# Mutating a minibinder against a bacterial DUF3107 protein

The starting design was an 86-residue minibinder that laid a strand and a helix against a bacterial DUF3107 domain-containing protein.

Target: MAKETEERERVVLGLKGGGGLPLKLSTADRTRLFDSLEKGDWIDLDDEDGPVRVNCSQVVYVRSESEEHRVGFGLG

Starting design: SKLERIAKKFDVDIYEEESEEPGVFEFEAYYEINGVNFEAEFEIKEDGTARVYLEGELKNESSKFLGSSFKKAEKLNKEIIEELAQ

Structure prediction before any mutation:
Amino acid sequence: MAKETEERERVVLGLKGGGGLPLKLSTADRTRLFDSLEKGDWIDLDDEDGPVRVNCSQVVYVRSESEEHRVGFGLG
Amino acid sequence: SKLERIAKKFDVDIYEEESEEPGVFEFEAYYEINGVNFEAEFEIKEDGTARVYLEGELKNESSKFLGSSFKKAEKLNKEIIEELAQ
């Protein structure tokens, strides 16, 4: 039985014409998306809320969030 | 300051922000990679957690390196965090 889930990463795509598309993707789909952005292809992604098709030629910005734990930050 | 040294080392524009959350140190970094303009907002907590909100936007329609540049920006942000943690 496979593990329940891998953590999903939030990504927001900015589209020509001003629309924003929030996604929550597996690491694998996030990697596929970034590769597809270079080509401008259509891509099928498995978002948290279901399948989504994105025309990568219409994407003009990407927004993402990350978190790291660093023991011993010396910020006074 | 440490942020001024980091800005010079990594060739990024850094601006400190006043945080709305107690125990959180915030700053923004601005830089360009391969025709993509980046804004990175860093939130550093006292518990050693660093959170980064990153946005990359194409400068113009002829720029095509959004994905690869975003990956490079993420690596740069990690290097900034590592330098800050020293």

All structures and effects here were predicted by a model, and real binding may differ.

The binder's fourth strand and the following loop made backbone hydrogen bonds along the target from Val60 to Arg70. Its second helix set Leu66 and Phe70 against a hydrophobic patch formed by target Phe34, Leu37 and Val62, with salt bridges nearby.

## E61P

Binder Glu61, in a loop, grazed target Lys16. With proline there, the mutant ranked about the same and was not kept. Pro61 only brushed target Lys16 and Val60, suggesting a peripheral position.

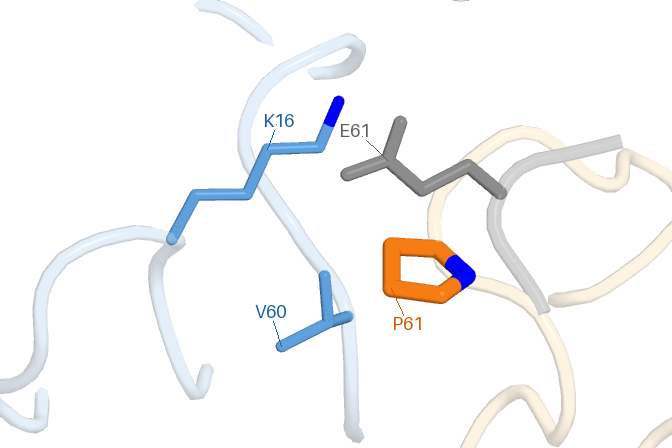
E61P, with the old side chain in gray, the new in orange, and target Lys16 and Val60 in blue. The close-ups each come from a single predicted structure, whose polar contacts are dashed; some don't hold up in repeat predictions, and the text doesn't count them.

## Y53F

Tyr53, on the binder's fourth strand, rested against target Glu65. Removing its hydroxyl left predicted binding essentially unchanged, and tyrosine stayed. Phenylalanine made the same contact, so the ring probably sufficed.

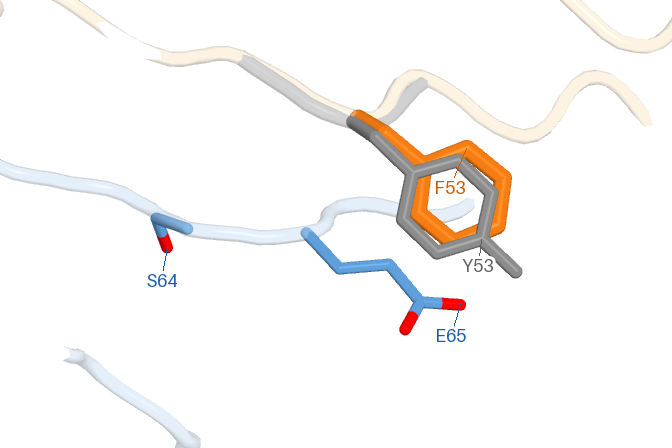
Y53F beside target Ser64 and Glu65.

## L58Y

Binder Leu58, just past the strand, met target Val60 through both backbone pairing and side-chain packing. Tyrosine was predicted to impair binding severely. The pairing survived, but the packing vanished, as did distant salt bridges. A large, flat ring apparently fitted less well than branched leucine.

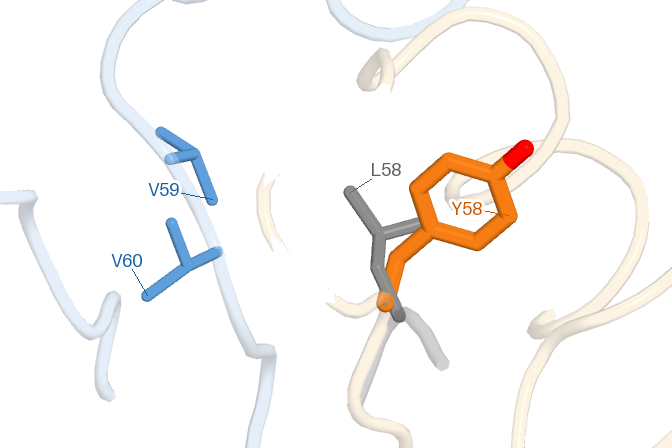
L58Y beside target Val59 and Val60.

## S68G

Near the start of the binder's second helix, Ser68 hydrogen-bonded to target Glu38 through backbone and side chain. The glycine mutant ranked far worse. Only the backbone bond remained, suggesting that the hydroxyl helped hold the carboxylate; glycine may also have loosened the helix.

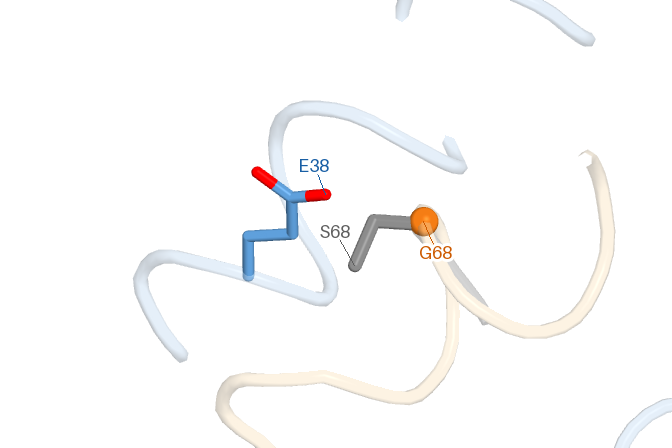
S68G beside target Glu38.

## G56A, L58A and S69A

Binder Gly56 paired with target Val62, binder Leu58 lay against target Val60, and binder Ser69 had no lasting contact. The triple alanine mutant was predicted to bind worse. Local backbone bonds held, but Ala58 lost the packing and the strand's far end came unpaired. Shortening Leu58 was a plausible cause, though not isolated here.

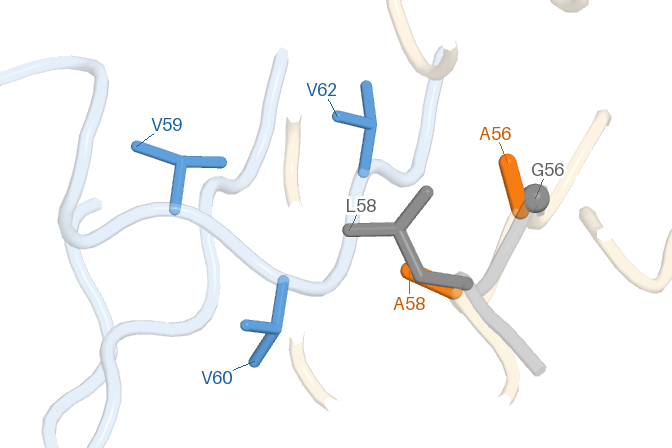
G56A and L58A with target Val59, Val60 and Val62.

## A50I, R51N and G67A

On the binder's strand, Ala50 touched target Phe73 and Arg51 formed salt bridges with target Glu65 and Glu67. In its helix, the Gly67 backbone bonded to target Glu38. Together the mutations ranked worse. Ile50 and Ala67 added packing, but those salt bridges and that hydrogen bond disappeared, perhaps outweighing the gain.

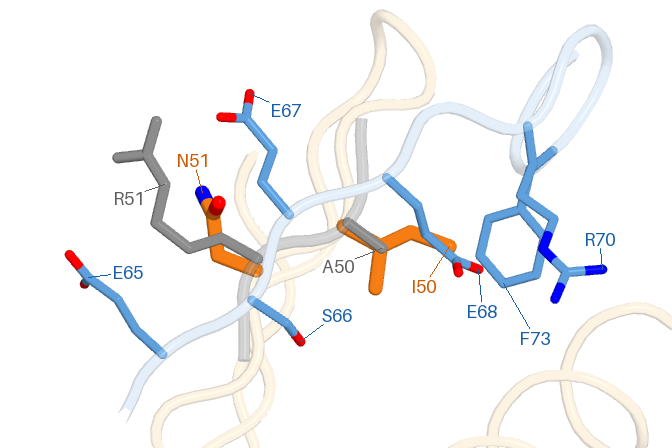
A50I and R51N with target Glu65 through Glu68, Arg70 and Phe73.

## K64I, K71A and A85V

The binder's loop residue Lys64 skimmed target Leu37 and Glu38. In its helix, Lys71 met target Phe34 and Asp35, and Ala85 touched target Phe73. The ranking hardly moved, and the mutations were dropped. Ile64 stayed peripheral, Ala71 lost contact, and Val85 shifted to target Arg70. The lysine's salt bridge to Asp35 was seemingly dispensable, or its loss was offset.

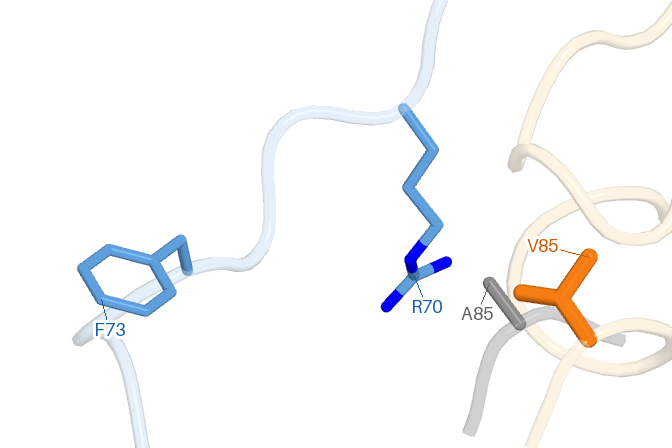
A85V beside target Arg70 and Phe73.

## I44V, S68K and L84I

Binder Ile44, on the third strand, leaned on target Phe73, which binder Leu84 just reached; binder Ser68 held target Glu38. This combination was predicted to bind much worse. Val44 kept its contact and Ile84 had none. Lys68 lay against Glu38 but, despite its opposite charge, made neither hydrogen bond. As with S68G, losing serine's geometry was the likely problem, although the other mutations may have contributed.

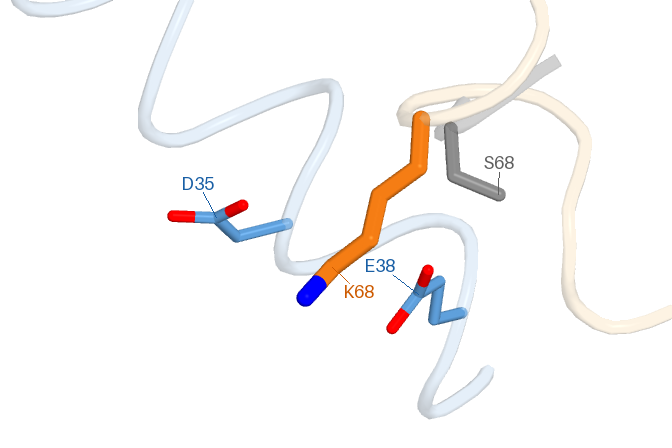
S68K beside target Asp35 and Glu38.

## K71R

Lys71, in the binder's helix, lay on target Phe34 and formed a salt bridge with target Asp35. Arginine was predicted to improve binding, and this mutant replaced the start as the best design so far. Arg71 kept both contacts and added a hydrogen bond to the backbone of target Thr31, plausibly because its broad guanidinium group can reach several acceptors. Bonds to target Gly74 also appeared elsewhere.

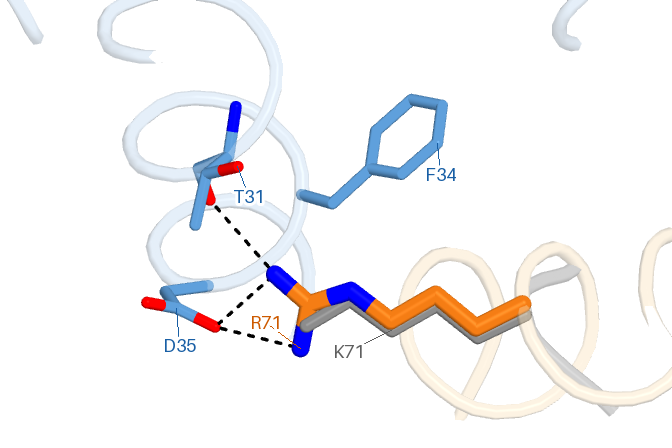
K71R with target Thr31, Phe34 and Asp35.

## E55W, G56L and E57Q

At the end of the binder's fourth strand, Glu55 touched target Tyr61 and Arg63, Gly56 paired with target Val62, and Glu57 also met Tyr61. The mutant ranked better, so all three mutations joined K71R in the best design so far. Trp55 and Leu56 kept their predecessors' partners, while Gln57 made only glancing contact. Binder Leu58 now also nestled against target Leu37, Val59 and Tyr61. Replacing glycine may have steadied the strand, and tryptophan offers a broad packing face, but no single mutation could be credited.

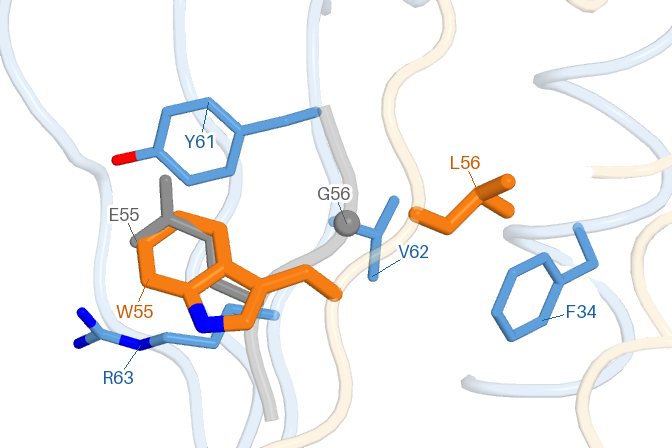
E55W and G56L with target Phe34, Tyr61, Val62 and Arg63.

## E46Q, L66K and F70N

The binder's loop residue Glu46 paired with the backbone of target Leu75. Binder Leu66 covered target Leu37 and Glu38, and binder Phe70 sat among target Arg30, Phe34, Val62 and Ser64. Predicted binding was sharply impaired. Gln46 disengaged, Lys66 merely grazed Glu38, and Asn70 retained only Phe34. The polar replacements probably left the hydrophobic patch poorly covered.

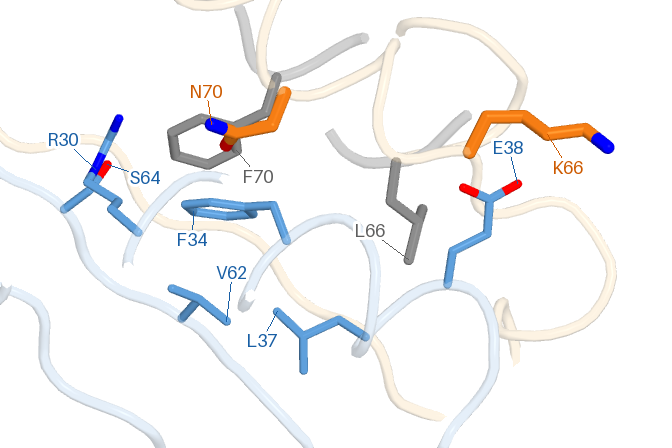
F70N and L66K with target Arg30, Phe34, Leu37, Glu38, Val62 and Ser64.

## Q57F

Binder Gln57 lightly touched target Val60 and Tyr61. Phenylalanine ranked roughly level with it and was not adopted. The ring settled on Tyr61 while binder Leu58 lost that contact, possibly an even trade.

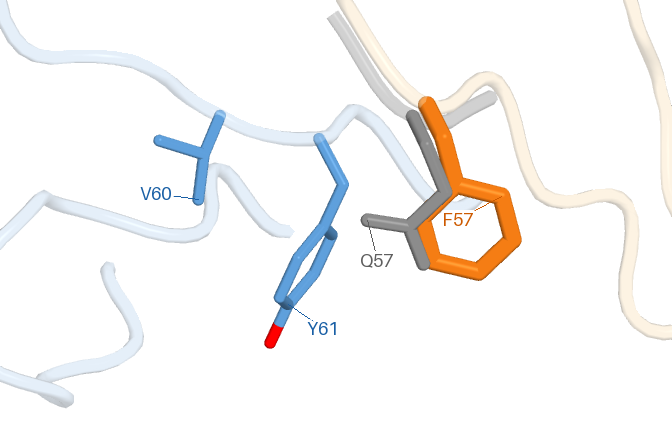
Q57F beside target Val60 and Tyr61.

## T49S, R51K and L58A

Binder Thr49 touched target Glu67, binder Arg51 bridged target Glu65 and Glu67, and binder Leu58 sat among target Leu37, Val59, Val60 and Tyr61. The mutant ranked far below the best design so far. Ser49 and Lys51 made only faint contacts, without salt bridges, and Ala58 reached only Val60. Any of these losses could have mattered.

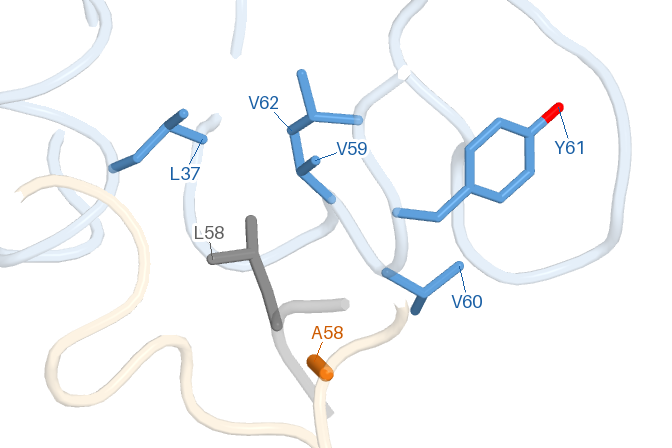
L58A with target Leu37 and Val59 through Val62.

## W55Y, L58A and E74K

Binder Trp55 lay on target Tyr61 and Arg63, binder Leu58 filled its niche by target Val60, and binder Glu74 formed a salt bridge with target Arg30. These mutations were predicted to impair binding greatly. Tyr55 kept the same partners, Ala58 lost most of its packing, and Lys74 switched to target Glu9. The emptied niche was again suspect, perhaps compounded by the charge reversal.

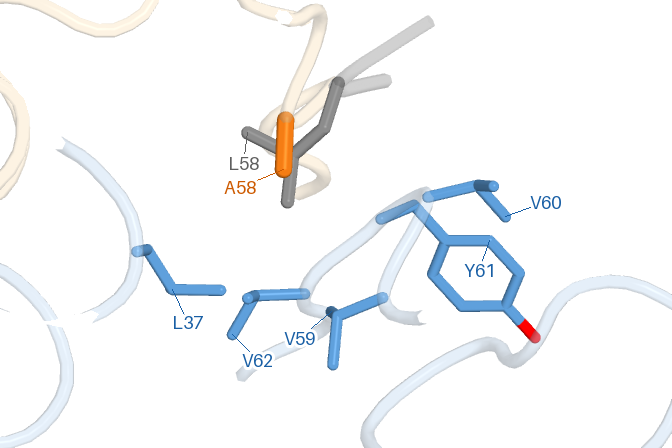
L58A beside target Leu37, Val59, Val60, Tyr61 and Val62.

## L54Y

Binder Leu54, within the fourth strand, paired with the backbone of target Ser64. With tyrosine, the design ranked far worse. The binder could not be placed reliably, so no contacts explained the result; crowding by the larger ring was only a possibility.

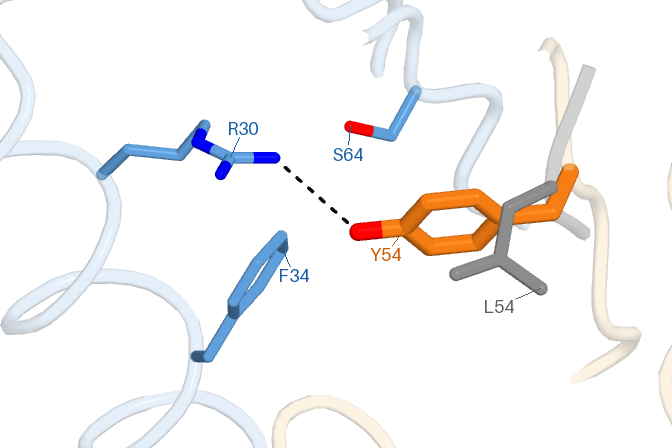
L54Y with target Arg30, Phe34 and Ser64.

## L58A

Binder Leu58, lodged against target Leu37 and Val59 through Tyr61, was now shortened alone. The mutant was predicted to bind far worse. Ala58 kept its backbone bond and packing with Val60 but lost the other partners. This mutation could therefore account for much of the decline in the earlier combinations containing it.

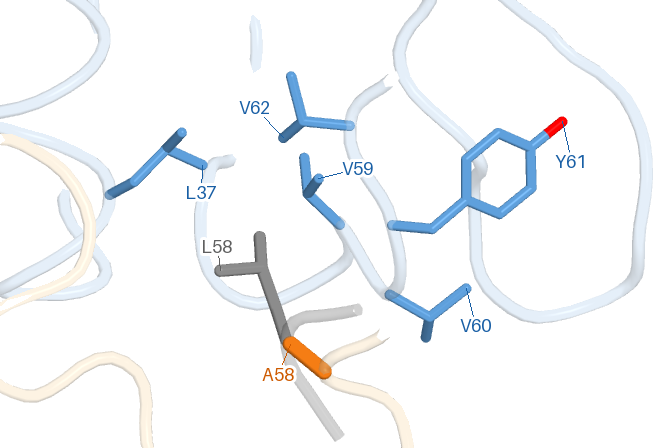
L58A against target Leu37 and Val59 through Val62.

## The final design and what the target wants

The overall best design carried E55W, G56L, E57Q and K71R. It ranked better than the start, with a confidently predicted interface.

Final design: SKLERIAKKFDVDIYEEESEEPGVFEFEAYYEINGVNFEAEFEIKEDGTARVYLWLQLKNESSKFLGSSFRKAEKLNKEIIEELAQ

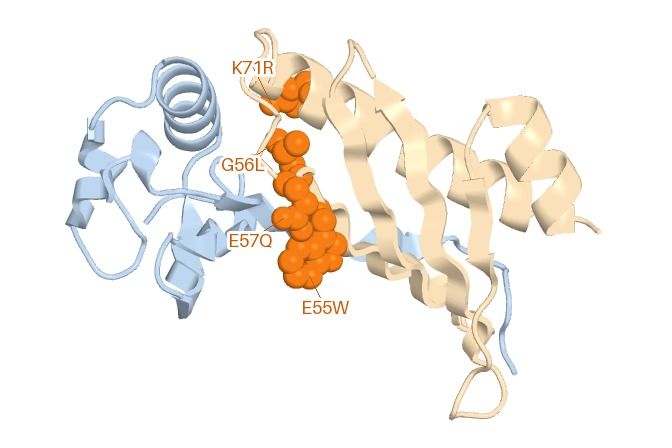
The final complex, with the target pale blue, the binder pale orange, and side chains differing from the start as orange spheres.

In the final model, binder Arg71 sat near the like-charged target Arg30 without its earlier contacts, so the explanation for its benefit remained tentative.

The predictions favored a binder strand paired along target Val60 to Arg70, with leucine at binder position 58 for packing and serine at 68, which initially held target Glu38. They also preferred leucine to tyrosine at 54 and arginine to lysine at 71. Combined mutations supported, less directly, the binder's Trp55, Leu56 and Gln57 as a set, its hydrophobic Leu66 and Phe70 over target Leu37 and Phe34, and its Arg51 and Glu74 facing opposite charges. Binder positions 53, 57 and 61 tolerated the single substitutions tried. The predictions argued against alanine or tyrosine at 58, glycine or lysine at 68, tyrosine at 54, and polar side chains over the hydrophobic patch.